Substitutions in a minibinder against a peptidase A2 domain-containing protein

The target was a peptidase A2 domain-containing protein from Planctomycetota.

Target sequence: MPINNFPFLRLSPSSPLRPVLFTKIVYPNTGLMLDEPAIIDTGADICAAPAELAEDLGIDLERGIPKPVSTGNGVAVAFTHICRIEVYHTANLLKGCSDIVYKMVDISVDFMPDLPFVLLGTKDFLGQFCLIADYPSKLFSVKHP

Starting binder sequence: NKREERIEMRRLKWLFYFFESSENKEDLAEDLLEELERFKKSGPSEEYKKFVEEMIKKAKEFIEKLKQ

Structure prediction before any mutation:
């Protein structure tokens, strides 16, 4: 990184445009990995992932550290597991070329129910960077301070 | 297998929405079409066929407009 004036993305037809980066989430114990879009989330203490990804990563979800979380429909349980998250420069993603611009090795990730995408949180991601999000222009930057 | 198919379908969905929201669609459209056609040729389950055909149609329509 840096990322300069990158466009906001829409993650579904009805969702608003927002700062999104593409990632690879890896479970080191199995070596299994998934490519996932990630929302930059200033409200997340640590990174999070959809709980449904656990099966495809070979994670025994309920063996993680349980954590109560608030949802729009009440309280649910997330499970914390240790993963690696690698952030791409998205310009090459469609061509099968992977330009990894940042790695978060052996970080705690909350696997949350009803989460559609990975969240890039404060401790391991945003705490390292200056985020500039221009909502009128629909552009964002992630810079070294 | 069904796991690989599910994973690829999830990836193609968000790649398509990346294409849809991009201001540089012309740089992405042919690459996206190639990925979608590759998935179609793999013989996906019936539940995915409608989505794939619809996305292929949209990518092709965009490419055709570029030629006008």
């Amino acid at each position: 990184m840096p990322i300069n004036n990158f466009p906001f993305l829409r993650l579904s037809p009805s969702s608003p445009l927002r700062p999104v980066l593409f990632t690879k989430i890896v479970y080191p114990n199995t070596g299994l990995m998934l490519d996932e879009p990630a929302i930059i989330d200033t409200g997340a203490d640590i990174c999070a992932a959809p709980a449904e990804l656990a099966e495809d990563l070979g994670i025994d979800l309920e063996r993680g550290i349980p954590k109560p979380v608030s949802t729009g429909n009440g309280v649910a349980v997330a499970f914390t597991h240790i993963c690696r998250i690698e952030v791409y420069h998205t310009a090459n993603l469609l061509k099968g070329c992977s330009d990894i611009v940042y790695k978060m090795v052996d970080i705690s990730v909350d696997f949350m129910p009803d989460l559609p995408f990975v969240l890039l949180g404060t401790k391991d991601f945003l705490g390292q960077f200056c985020l500039i999000a221009d909502y009128p222009s629909k552009l964002f930057s992630v810079k070294h301070p | 297998n069904k796991r690989e198919e599910r994973i690829e379908m999830r990836r193609l969905k968000w790649l398509f929405y990346f294409f849809e929201s991009s201001e540089n669609k012309e740089d992405l459209a042919e690459d996206l079409l190639e990925e979608l056609e590759r998935f179609k040729k793999s013989g996906p389950s019936e539940e995915y066929k409608k989505f794939v055909e619809e996305m292929i149609k949209k990518a092709k329509e965009f490419i055709e407009k570029l030629k006008q």

All structures and binding changes came from a prediction model's assessment of each variant, not from measurement.

(1) The first design, with I to T at position 7, R to K at position 10 and L to V at position 28, was predicted to bind worse than its parent, the starting sequence. Binder I7 had rested against target L34 and D56, R10 had formed a salt bridge with target E36, and L28 had met target L94. Shorter side chains may have reached these partners less well, but the new complex could not be placed reliably.

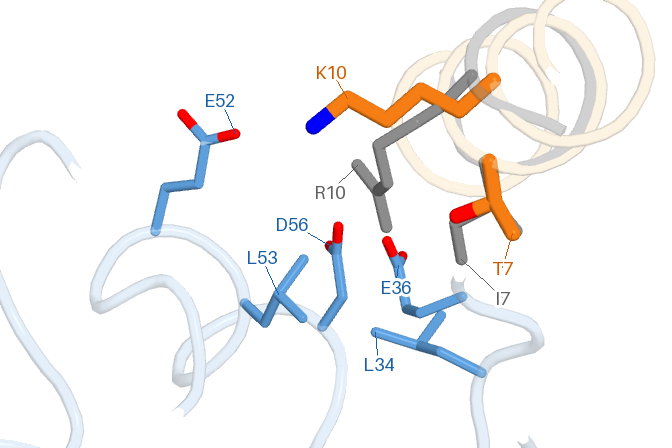
Substitutions I7T and R10K on the parent's pose near target L34, E36 and D56, with old side chains gray, new ones orange and target residues blue. These views use one predicted model apiece and draw its polar contacts as dashes; the description keeps to bonds found in a majority of the models.

(2) Substituting R to Y at position 6, W to F at position 14 and L to F at position 15 decreased predicted affinity. These first-helix residues had supplied, respectively, a salt bridge to target D56, broad packing around target F22, and contact with target L93 and L94. No dependable binding mode emerged, and the three effects could not be separated.

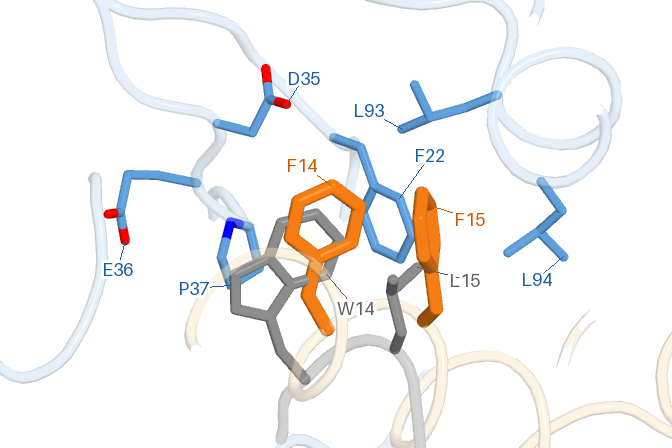
Substitutions W14F and L15F beside target F22, P37, L93 and L94.

(3) Y to L at position 17 left predicted binding about the same. The tyrosine had lain against target L11, S12 and P13, whereas leucine only grazed that loop, and the contacts of binder W14 shifted. The ring apparently contributed little in this arrangement. The parent sequence was retained.

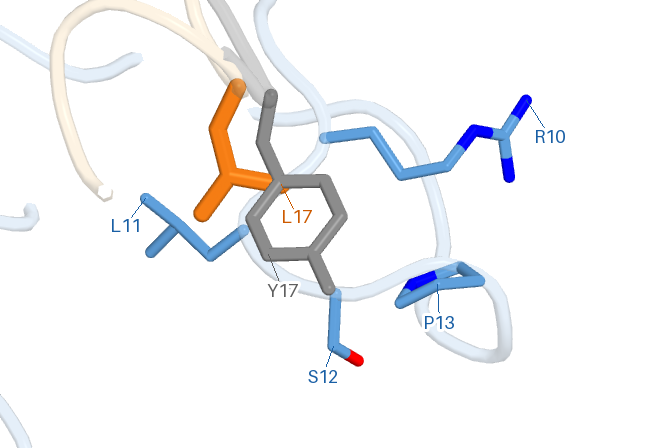
Substitution Y17L beside target R10, L11, S12 and P13.

(4) With W to F at position 14 and S to V at position 21, predicted affinity increased, and this design became the parent sequence. The smaller ring exchanged target P37 for Y88. Serine had touched only target L9, while valine also reached F6, P7 and F22, a nonpolar patch that plausibly suited its methyl groups. Binder Y17 left target S12 and P13 for L9 and F22 and hydrogen-bonded to the L11 backbone. Neither substitution could be credited alone.

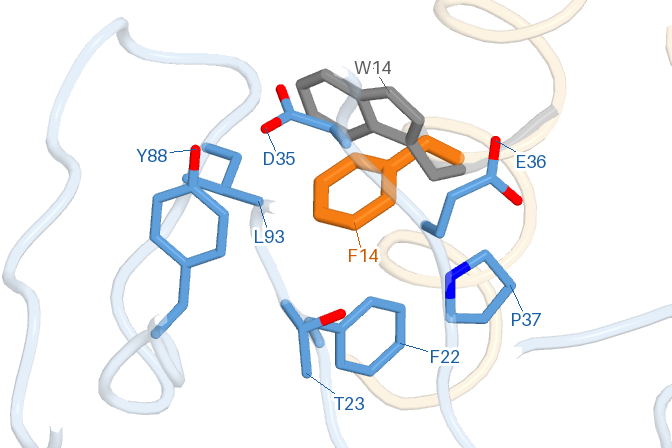
Substitution W14F near target F22, E36 and Y88, with the old binder laid onto the new pose.

(5) The predicted effect of F to G at position 18 was neutral, leaving the parent sequence in place. Phenylalanine had covered target F22 and T90 through L93, whereas glycine scarcely reached F22 and L93. Despite its extensive contacts, the ring seemed dispensable.

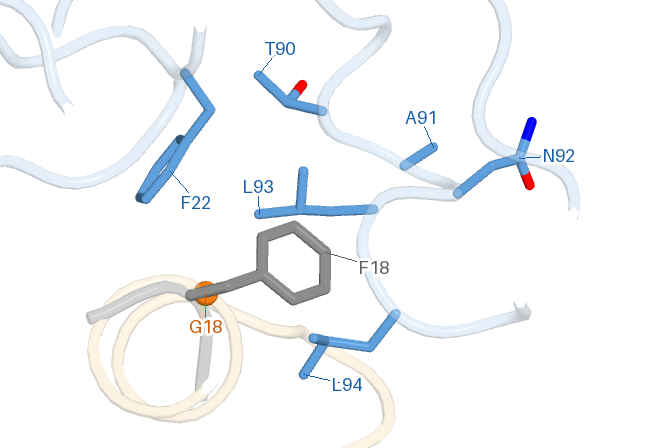
Substitution F18G beside target F22 and T90 through L94.

(6) A design combining E to P at position 23 with L to Y at position 28 was predicted to bind worse. Position 23, in a binder loop, made no lasting target contact before or after, while tyrosine on the second helix kept target L94 and added K95. The contacts did not explain the decline, although proline may have constrained the loop unfavorably.

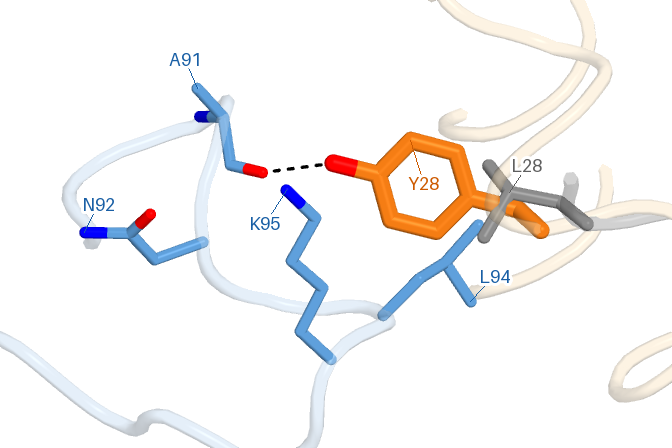
Substitution L28Y near target N92, L94 and K95.

(7) R to L at position 6, F to Y at position 18 and D to L at position 31 together had a strongly negative predicted effect. The leucines removed charges that had paired binder R6 with target E55 and D56, and binder D31 with target K95. Tyrosine added a hydroxyl to a ring that had faced target F22 and L93. Any of these could have mattered, as the resulting pose was uncertain.

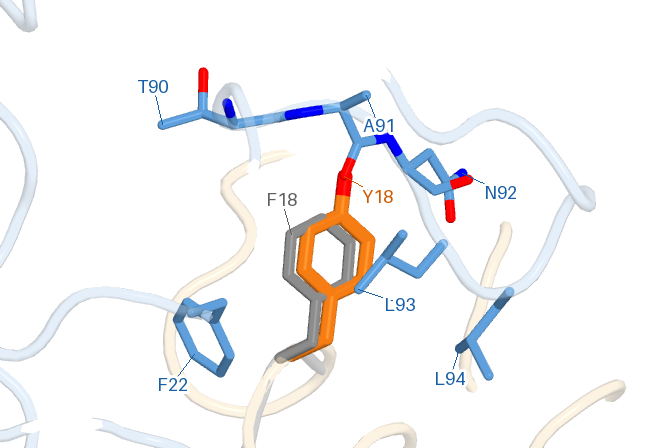
Substitution F18Y on the parent's pose, near target F22, T90 and L93.

(8) The design carrying L to Y at position 28, K to A at position 41 and E to Y at position 54 was predicted to bind better and became the parent sequence. Binder Y28 stayed on target L94, and position 41 remained outside the interface. On the third helix, Y54 gained contact with target P13. Aromatic rings often stack well on proline, which offered a possible explanation, though this substitution was not tested alone.

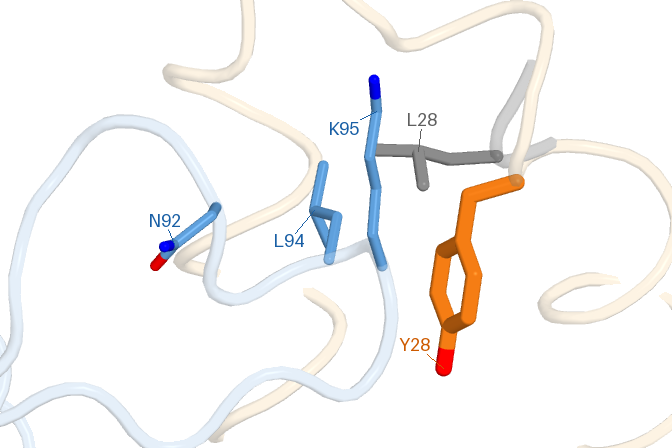
Substitution L28Y alongside target N92, L94 and K95.

(9) After substitution of F to S at position 14, Y to E at position 17 and F to Y at position 19, predicted affinity decreased sharply. Binder F14 and Y17 had both leaned on target F22, and F19 had brushed target L94. Replacing two central rings with polar or charged groups probably weakened the nonpolar packing, but no trustworthy pose was available to confirm this.

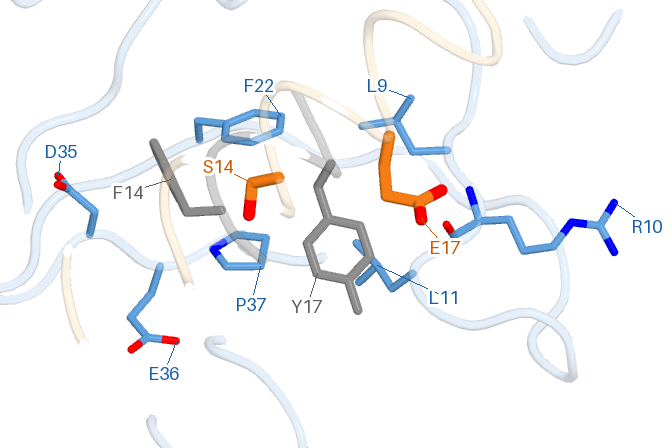
Substitutions F14S and Y17E near target L9, L11, F22 and E36.

(10) On its own, F to L at position 19 had a large negative predicted effect. A light contact with target L94 disappeared, while binder R10 gained one with target L53. Such small changes did not account for the result; the ring may instead have supported the binder's own fold.

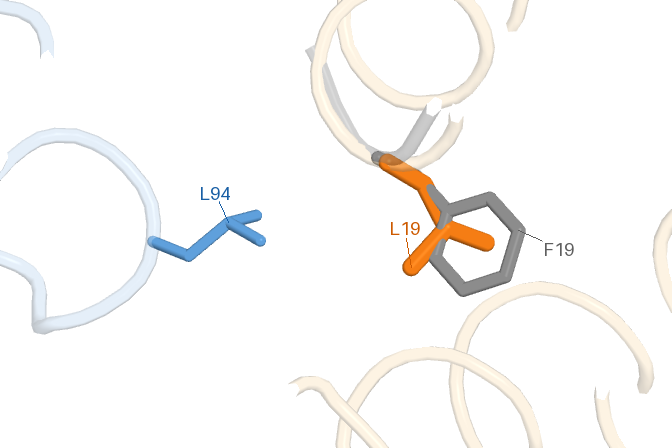
Substitution F19L beside target L94.

(11) With R to K at position 6, Y to W at position 17 and F to R at position 19, the binder was predicted to bind far worse. Lysine kept the salt bridge to target D56 but lost E55, tryptophan preserved the tyrosine's contacts, and arginine made no steady target contact. Given design 10, removal of binder F19 was a likely contributor.

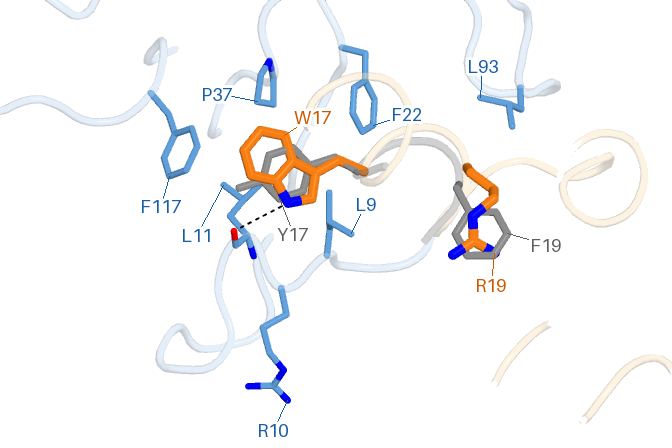
Substitutions Y17W and F19R near target L9, L11, F22 and L93.

(12) S to E at position 22 and F to M at position 51 lowered predicted affinity. Where serine had only skimmed target L94, glutamate settled against it and hydrogen-bonded to the backbone of target N92. Methionine, like phenylalanine, lightly touched target L11 and P13. The added contacts thus gave no explanation for the outcome.

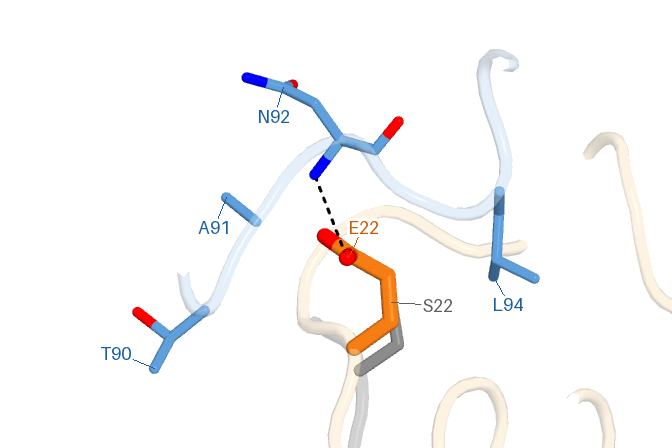
Substitution S22E beside target T90, A91, N92 and L94.

(13) Y to L at position 17, repeated in the current parent sequence, had a negative predicted effect. Leucine retained target L9, L11, F22 and P37 but lost F117 and the hydrogen bond to the L11 backbone. Tyrosine had made neither lost contact in the parent of design 3, which may explain why the same substitution had been tolerated there.

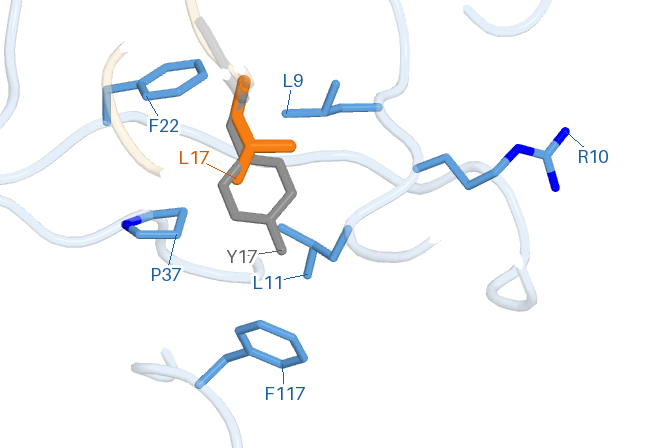
Substitution Y17L among target L9, L11, F22, P37 and F117.

(14) Combining R to E at position 10 with F to I at position 14 greatly decreased predicted affinity. Binder R10 had formed salt bridges with target E36 and D56, which would be expected to repel glutamate. The binder adopted a different pose, with E10 near target P7 and L94, and I14 against target F6, F22 and L94, away from the former ring's site at D35, E36 and Y88.

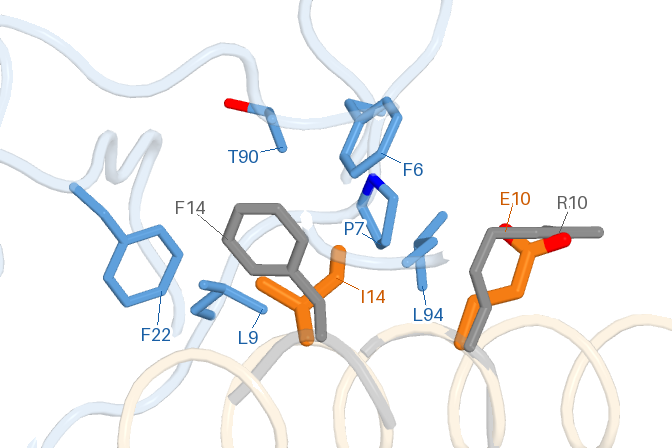
Substitutions R10E and F14I near target F6, P7, F22 and L94, with the old binder laid onto the new pose.

(15) The design with F to Y at position 14 and S to I at position 22 was predicted to bind much worse. Tyrosine traded target Y88 for P37, resembling the original tryptophan, while isoleucine stayed at the edge of target L94. The site may have accommodated an extra hydroxyl poorly, but an effect on the binder's loop could not be excluded.

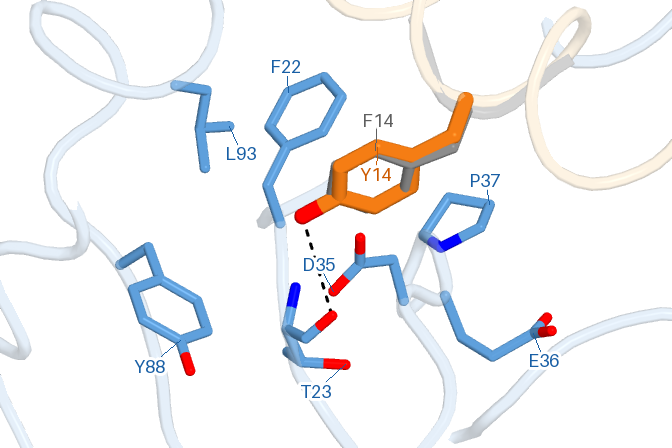
Substitution F14Y among target F22, E36, P37 and Y88.

(16) For R to E at position 6, Y to D at position 17 and F to Y at position 18, the predicted effect was strongly negative. No reliable complex was obtained. In the parent's geometry, binder E6 would have faced acidic target E55 and D56, D17 would have put a charge among target L9, L11 and F22, and Y18 would have added bulk near target L93.

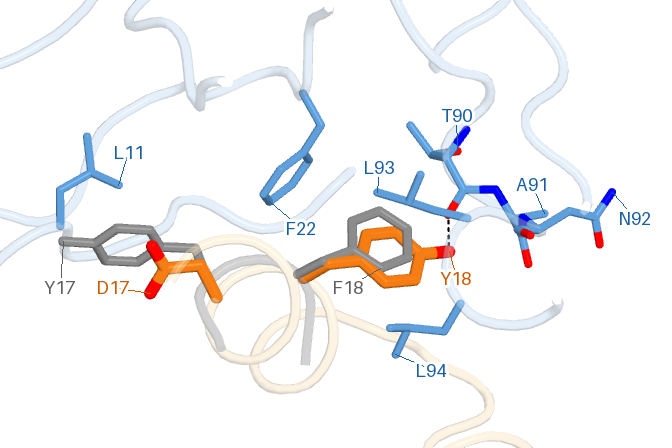
Substitutions Y17D and F18Y near target L11, F22, T90 and L93.

(17) F to A at position 18 increased predicted affinity and was carried forward. Alanine kept target L93 and L94 while giving up F22 and T90, and binder F14 lost target L93. Lost contacts alone did not explain the gain. A methyl group may have relieved crowding while supporting the helix better than the glycine of design 5, although the parent sequences differed.

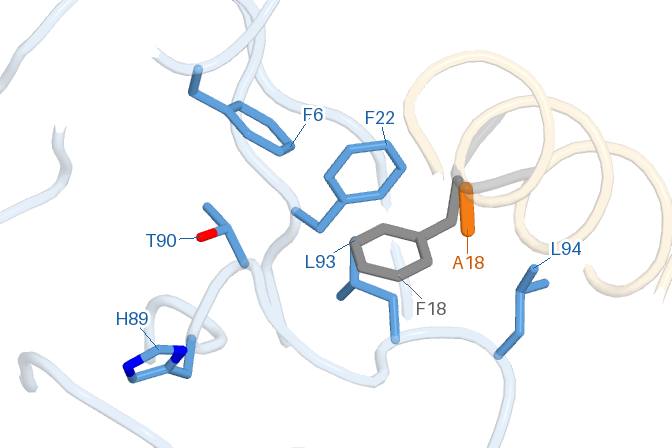
Substitution F18A beside target F22, T90, L93 and L94.

Design 17 was the best overall, with a confidently modelled interface, and was predicted to bind far better than the starting sequence. It retained F14 and V21 from design 4, Y28, A41 and Y54 from design 8, and the new A18.

Final binder sequence: NKREERIEMRRLKFLFYAFEVSENKEDYAEDLLEELERFKASGPSEEYKKFVEYMIKKAKEFIEKLKQ

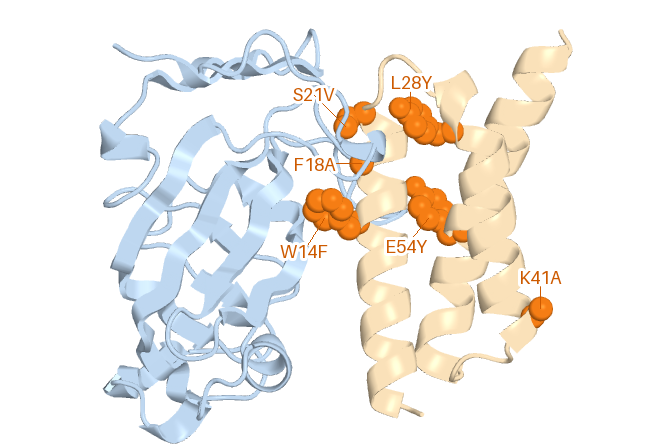
The final complex, with the target pale blue, the binder pale orange and side chains differing from the start as orange spheres.

The predictions favored a binder whose first helix presented a basic segment followed by a largely nonpolar one. Arginines at positions 3, 6 and 10 complemented the acidic patch of target E36, E55 and D56. Phenylalanine at 14, tyrosine at 17 and valine at 21 gathered around target F22, with the tyrosine also hydrogen-bonding to the target backbone. Single substitutions supported tyrosine over leucine at 17 in this arrangement, alanine over phenylalanine at 18, and phenylalanine over leucine at 19. At the margins, binder Y28 met target L94 and K95, and binder F51 and Y54 met target P13, though their individual contributions remained unresolved.

The predictions most clearly disfavored losing F19. Designs that removed or reversed the positive charges at 6 or 10, put acids at 17, placed serine, isoleucine or tyrosine at 14 or tyrosine at 18, or altered loop positions 22 and 23 were also predicted to bind worse, although each carried several substitutions. Overall, the favored side chains matched their sites in size and charge, and were not always those that made the most contacts.